Client: The target is thioredoxin from the Terrabacteria group: MEKEISSYEEFKEEIKEGTVLVDFYAIWCGPCQMLSPIIEEIANEHPEIKVLRVNTDKVQEAAAAYNIYSIPTLLYFKDGNLVDQSVGYRPKNSILAFLKIK

The starting nanobody, numbered sequentially, is: EVQLVESGGGLVQAGGSLRLSCAASGRTSSIDVMGWFRQAPGKERTFVARIRVSSGSTYYADSVKGRFTISRDNAKNTVYLQMNSLKPEDTAIYYCAALAWVSPTAQRIYWGQGTQVTVSS

The two are predicted to dock like this:
Amino acid sequence: MEKEISSYEEFKEEIKEGTVLVDFYAIWCGPCQMLSPIIEEIANEHPEIKVLRVNTDKVQEAAAAYNIYSIPTLLYFKDGNLVDQSVGYRPKNSILAFLKIK
Amino acid sequence: EVQLVESGGGLVQAGGSLRLSCAASGRTSSIDVMGWFRQAPGKERTFVARIRVSSGSTYYADSVKGRFTISRDNAKNTVYLQMNSLKPEDTAIYYCAALAWVSPTAQRIYWGQGTQVTVSS
Repeated sequence: MEKEISSYEEFKEEIKEGTVLVDFYAIWCGPCQMLSPIIEEIANEHPEIKVLRVNTDKVQEAAAAYNIYSIPTLLYFKDGNLVDQSVGYRPKNSILAFLKIK
Repeated sequence: EVQLVESGGGLVQAGGSLRLSCAASGRTSSIDVMGWFRQAPGKERTFVARIRVSSGSTYYADSVKGRFTISRDNAKNTVYLQMNSLKPEDTAIYYCAALAWVSPTAQRIYWGQGTQVTVSS
């Protein structure tokens, strides 16, 4: 289930627990648009993963807090701790490996 | 880096017209898309229009279709927003934005400082 984040306060709440994948994007970013359907597929196939989408031009504080300067950027959280980060488009199998799903 | 400087904002009566300009400098050859967003007081920033550099393809928010036109001149480093039939609801700070490639798979968004447009009734 994908969730669009509307504030930095909401972002902080949503990353506190469980397995969380965050997709930082901008609306007219070409590689972000290519990544979006792949993230949606993963969200549908793996309901145990909380998938968040953050529009960097609306939720600038969240992007600043994690130094997100390039998009798309994926952050992977486990129980509130940032585990890994990935910058740029990558195909589905590479994202599954990033999430440690076989 | 990319720097963006807007100009052309001001006060205009409803029904009037304004033309905004945005000059890009720096690493302008990496720019993929240029466009305009706006932010009214107390509101979130919202999309207005964009133009893709390579194709000249344009896209508009529904609220401005038929009234606003985005264009880019032969200099290729300046985009314009022609705003016609202005309404009080168009009152906002207008921001120029550019999406530029930073790698084959990633882009960065750059913002201008903004220019105020005020439409009085």

Consultant: All structures and binding changes here are computed predictions, not measurements.

Client: Rate L99R/W101Y/R108K as positive, negative or null for predicted affinity. In the binder's CDR3, Leu99 rests against target Trp28 and Cys29, Trp101 against target Pro31, and Arg108 against target Tyr69.

Consultant: Strongly negative, most likely. No reliable binding pose emerges. Burying a charge where leucine meets nonpolar side chains may be costly, but the three mutations cannot be separated.

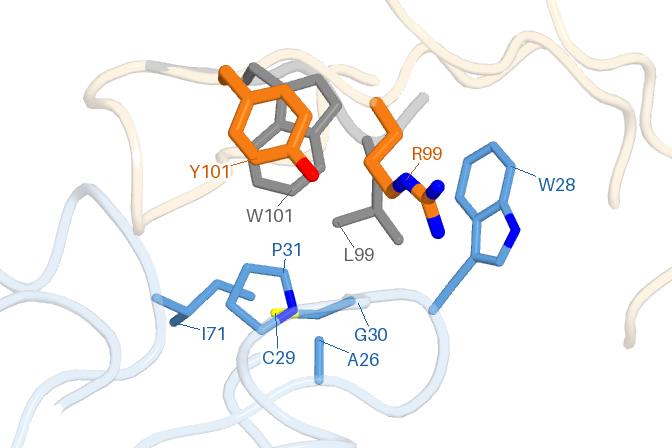
L99R and W101Y near target Trp28, Cys29 and Pro31, with old side chains gray, new ones orange and target residues blue. Here and below, any dashes link polar atoms that lie close in one sampled model; the text follows the consensus of the predictions, so the two can differ.

Client: Does R52N/W101R outperform the template, still our starting design, in predicted binding? Arg52 in CDR2 grazes target Trp28, and Trp101 covers target Pro31.

Consultant: No, it underperforms. Neither new residue keeps a stable contact, and binder Leu99 loses target Trp28. Arginine probably covers the proline ring less well than an aromatic side chain.

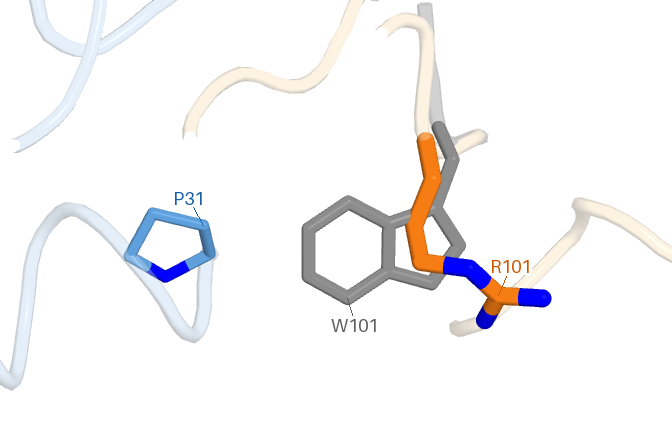
W101R beside target Pro31.

Client: Would W101F/Q107W/R108M be preferred? Trp101 and Arg108 touch target Pro31 and Tyr69. Gln107, also in CDR3, touches target Pro31, hydrogen-bonds to the Gly30 backbone and pairs backbones with Ile71.

Consultant: No, the template is predicted to bind far better. The variant cannot be placed with confidence. Tryptophan may be too bulky at 107, though it is not tested alone.

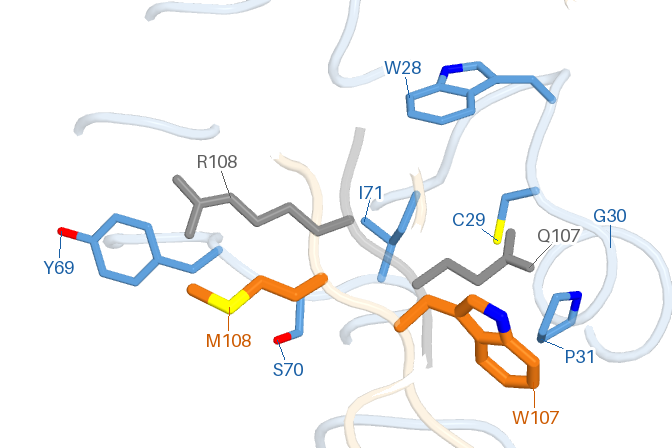
Q107W and R108M near target Gly30, Pro31, Tyr69 and Ile71.

Client: What happens to binding with R52Y/A106P/R108M? Arg52 brushes target Trp28, Arg108 meets target Tyr69, and Ala106 in CDR3 skims target Pro31, Ser70, Ile71, Val87 and Gly88.

Consultant: Predicted binding gets much weaker, with no dependable pose. Proline could distort the backbone next to binder Gln107, but the other mutations may contribute.

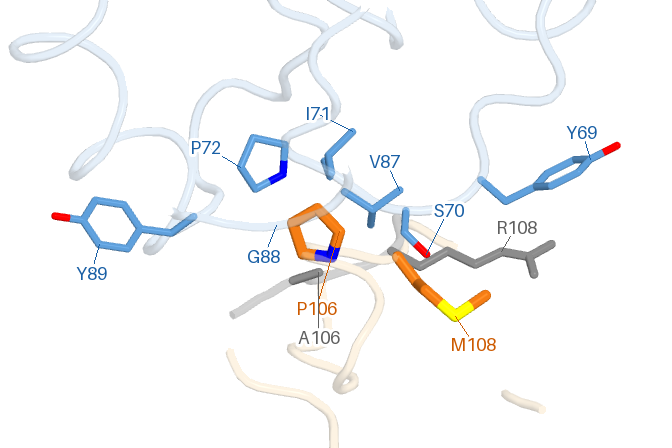
A106P and R108M overlaid on the template's pose, near target Tyr69, Ser70, Ile71 and Val87.

Client: How would you rate R50H/L99I? Arg50 in CDR2 and Leu99 both lie against target Trp28, and Leu99 also reaches target Cys29.

Consultant: Strongly negative for predicted affinity, and the pose is uncertain. Isoleucine is as hydrophobic as leucine, so either shape matters at 99 or histidine poorly replaces arginine along the tryptophan.

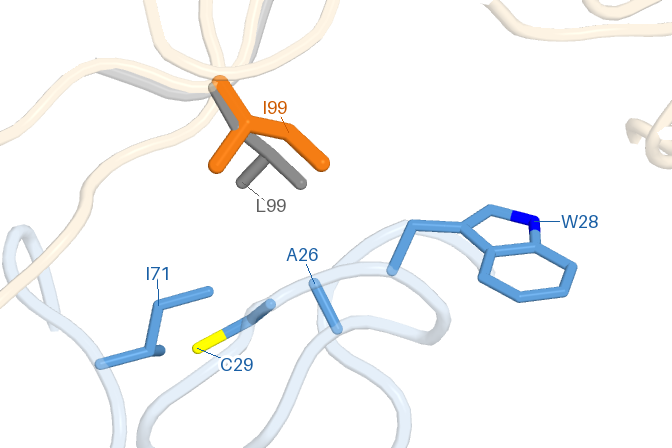
L99I overlaid on the template's pose, near target Trp28 and Cys29.

Client: Does R50E/Q107L outperform the template? Arg50 touches target Trp28, while Gln107 touches target Pro31 and bonds to the Gly30 and Ile71 backbones.

Consultant: No, it is predicted to underperform. Glu50 still meets target Trp28, and Leu107 touches target Cys29 and Pro31 and keeps the Ile71 pairing. Leucine's side chain cannot hydrogen-bond to Gly30, which may matter, as may the charge reversal at 50.

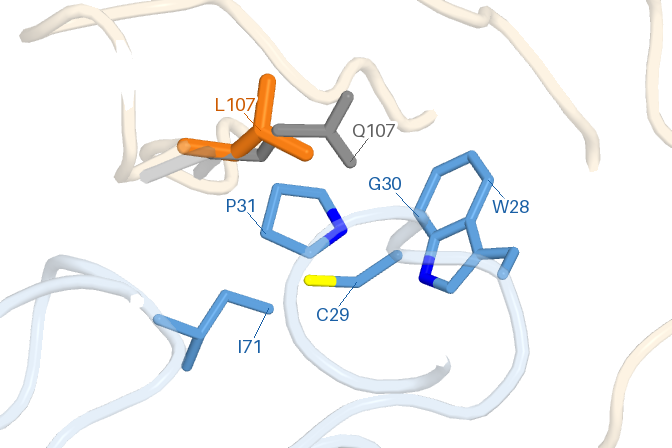
Q107L near target Cys29, Gly30, Pro31 and Ile71.

Client: Would W101L/Q107T be preferred? Both original residues touch target Pro31, and Gln107 makes those same hydrogen bonds.

Consultant: No, the template should bind better in the model. Leu101 keeps target Pro31. Thr107 touches target Cys29 and still pairs with Ile71, but loses Gly30 and Pro31, probably because it is too short.

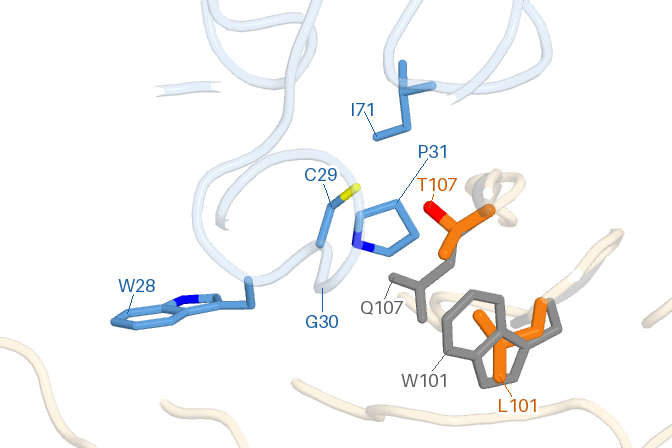
Q107T and W101L near target Cys29, Gly30, Pro31 and Ile71.

Client: What if we go with L99W/A106V/R108V? Leu99 contacts target Trp28 and Cys29, Ala106 skims the target around Ile71, and Arg108 contacts target Tyr69.

Consultant: Expected binding weakens sharply, and no trustworthy pose remains. Larger side chains at 99 and 106 may crowd the interface, while valine at 108 has little reach.

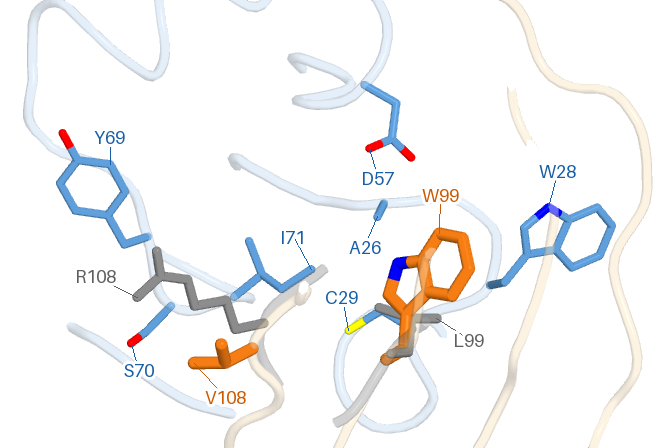
L99W and R108V near target Trp28, Cys29 and Tyr69.

Client: Rate Q107T/I109D. Gln107 engages target Gly30, Pro31 and Ile71, while Ile109 in CDR3 has no consistent contact.

Consultant: Strongly negative for predicted affinity, with no credible pose. The earlier Thr107 variant stays docked, so suspicion falls on Asp109, which nearby target Asp57 could repel.

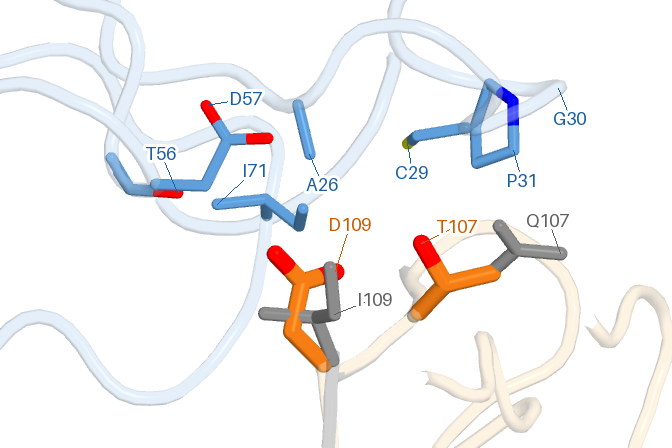
Q107T and I109D overlaid on the template's pose, near target Gly30, Asp57 and Ile71.

Client: Does V33T/M34K outperform the template? In CDR1, Val33 grazes target Trp28, and Met34 makes no lasting contact.

Consultant: Yes, it is predicted to outperform, and it becomes the template. Thr33 now settles against target Trp28, and Lys34 brushes it. A closer fit around that ring may explain the gain, though neither mutation can be credited alone.

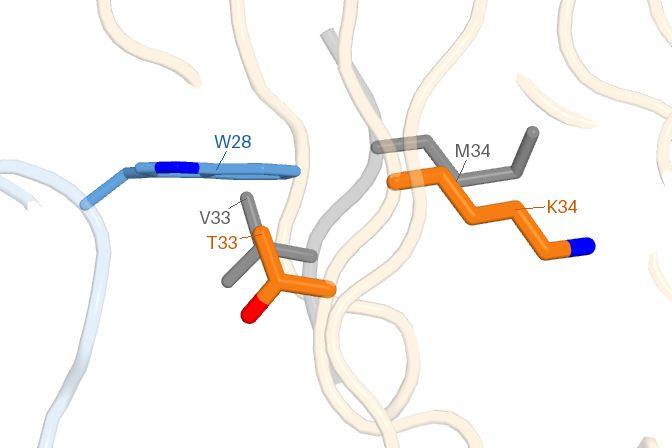
V33T and M34K beside target Trp28.

Client: Would S54G/W101F/Q107E be preferred? Ser54 in CDR2 has no regular contact. Trp101 and Gln107 touch target Pro31, and Gln107 pairs backbones with target Ile71.

Consultant: Yes, it is predicted to bind better, so all three mutations carry forward. Gly54 stays uninvolved, and Phe101 and Glu107 keep the same partners. They preserve an aromatic ring and glutamine's length, but the contacts do not explain the gain.

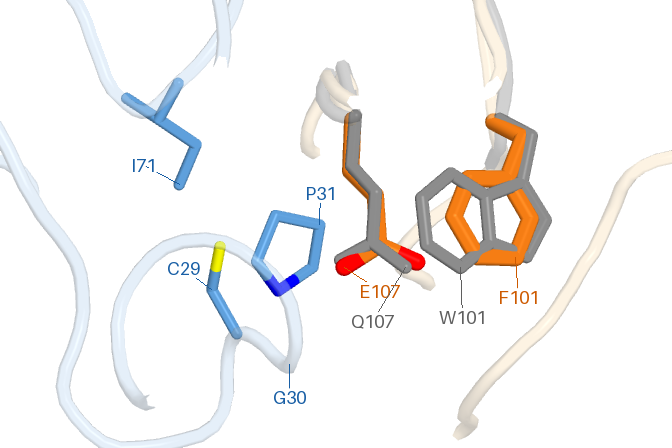
Q107E and W101F near target Gly30, Pro31 and Ile71.

Client: What happens with T105V/E107K? Thr105 in CDR3 lies along target Gly88 and Tyr89, pairing backbones with the latter. Glu107 engages target Pro31 and Ile71.

Consultant: Predicted binding gets much weaker, and the pose becomes unreliable. Lysine may be unwelcome at the start of the target's Gly30 helix, where backbone amides tend to favor negative charge. Losing the threonine hydroxyl could also matter.

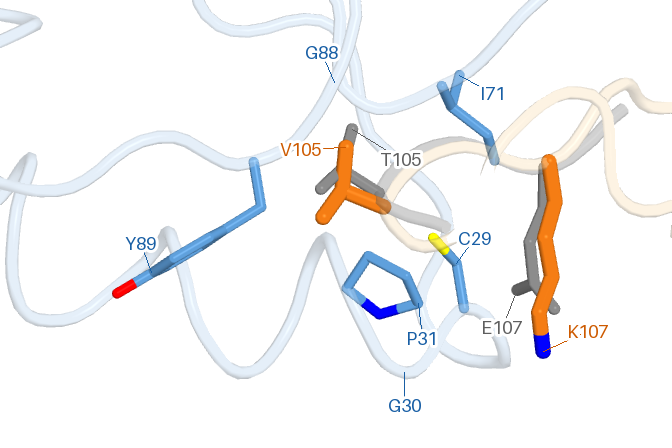
T105V and E107K near target Pro31, Ile71, Gly88 and Tyr89.

Client: Rate V102Y/E107Q. Val102 in CDR3 brushes target Ser70, and Glu107 meets target Pro31 and Ile71.

Consultant: Strongly negative for expected affinity, without a convincing pose. Glutamine is compatible with earlier templates, so tyrosine's bulk is the likelier problem.

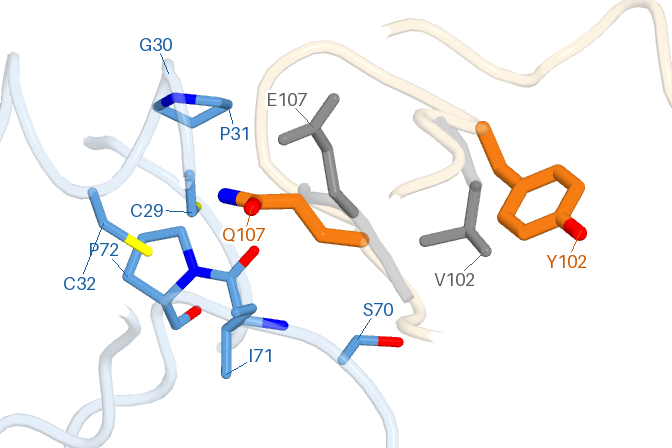
E107Q and V102Y overlaid on the template's pose, near target Pro31, Ser70 and Ile71.

Client: Does L99H/R108Y outperform the template? Leu99 touches target Trp28 and Cys29, and Arg108 now only grazes target Tyr69.

Consultant: No, it underperforms badly in the prediction. Tyr108 sits against target Tyr69, and binder Phe47 trades target Ile27 for Trp28. His99 keeps target Cys29 but loses Trp28, suggesting that a polar ring fills this hydrophobic spot poorly.

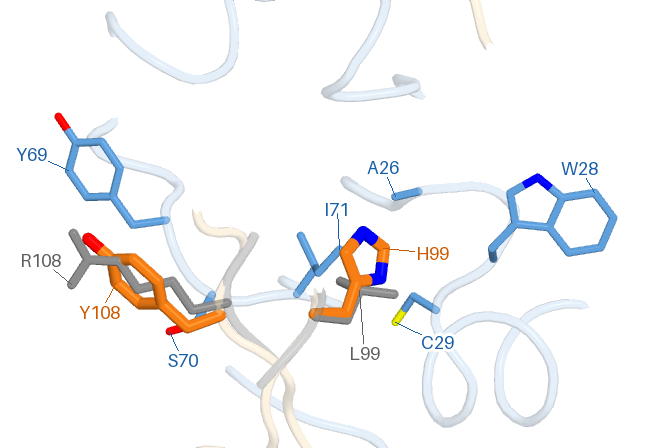
L99H and R108Y near target Trp28, Cys29 and Tyr69.

Client: Would R50K/L99W/R108I be preferred? Arg50 and Leu99 flank target Trp28, Leu99 also meets target Cys29, and Arg108 skims target Tyr69.

Consultant: No, the template is predicted to bind better. The pose shifts. Lys50 touches target Ile27 and Trp28, bonds to the Ile27 backbone and forms a salt bridge with Asp57, but Trp99 and Ile108 make only glancing contacts. Binder Phe37 and Ala97 lose target Trp28, and binder Glu44 approaches the like-charged target Glu61. Those costs apparently outweigh the new bonds.

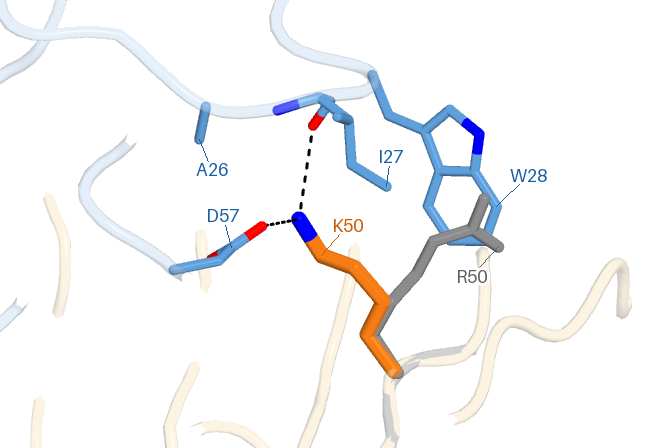
R50K near target Ile27, Trp28 and Asp57, with the template overlaid on the variant's pose.

Client: What happens with V53W/I109R? Val53 in CDR2 has no stable contact, and Ile109 now rests against target Ile71.

Consultant: Predicted binding improves, and this becomes the template. Arg109 forms a salt bridge with target Asp57 and a hydrogen bond to the Ile27 backbone. Binder Phe37 moves from target Asp57 to Ile27, and binder Phe47 gains target Trp28. Trp53 makes no steady contact, so the charge pairing is the likelier cause, though it is not isolated.

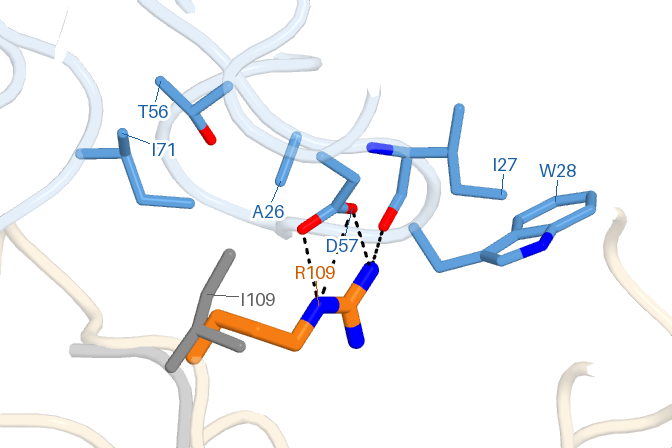
I109R near target Ile27, Asp57 and Ile71.

Client: Which design is best overall?

Consultant: That last one, carrying V33T/M34K/V53W/S54G/W101F/Q107E/I109R. It has a confidently modelled interface and is predicted to bind far better than the start: EVQLVESGGGLVQAGGSLRLSCAASGRTSSIDTKGWFRQAPGKERTFVARIRWGSGSTYYADSVKGRFTISRDNAKNTVYLQMNSLKPEDTAIYYCAALAFVSPTAERRYWGQGTQVTVSS

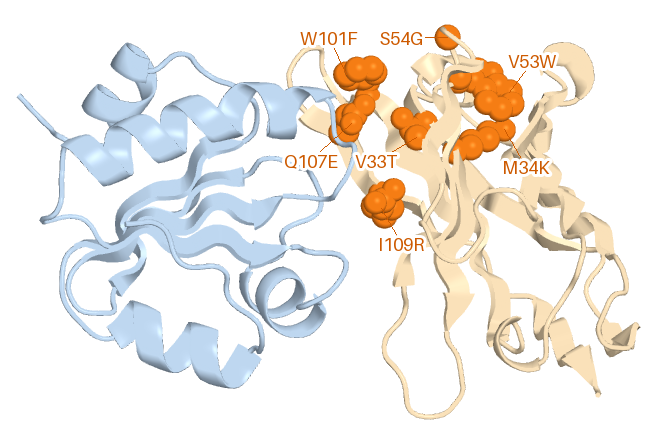
The final complex, with the target pale blue, the binder pale orange and mutated side chains as orange spheres.

Client: What does this target want from a binder?

Consultant: The predictions favor surrounding target Trp28 with binder Phe47, Arg50, Tyr59 and Leu99, while Arg52 bonds to its backbone. They favor an aromatic residue at 101 over target Pro31, and a long polar side chain at 107, here glutamate, reaching the target Gly30 backbone. Binder Thr105 and Glu107 pair backbones with target Tyr89 and Ile71. Binder Arg108 holds target Tyr69, and Arg109 supplies a positive charge for target Asp57, which framework Trp111 also touches.

They disfavor replacing binder Leu99 or Arg108, adding bulk at 102 or 106, short, hydrophobic or positive side chains at 107, and an acid at 109. Every variant combines mutations, so each of these preferences is an inference.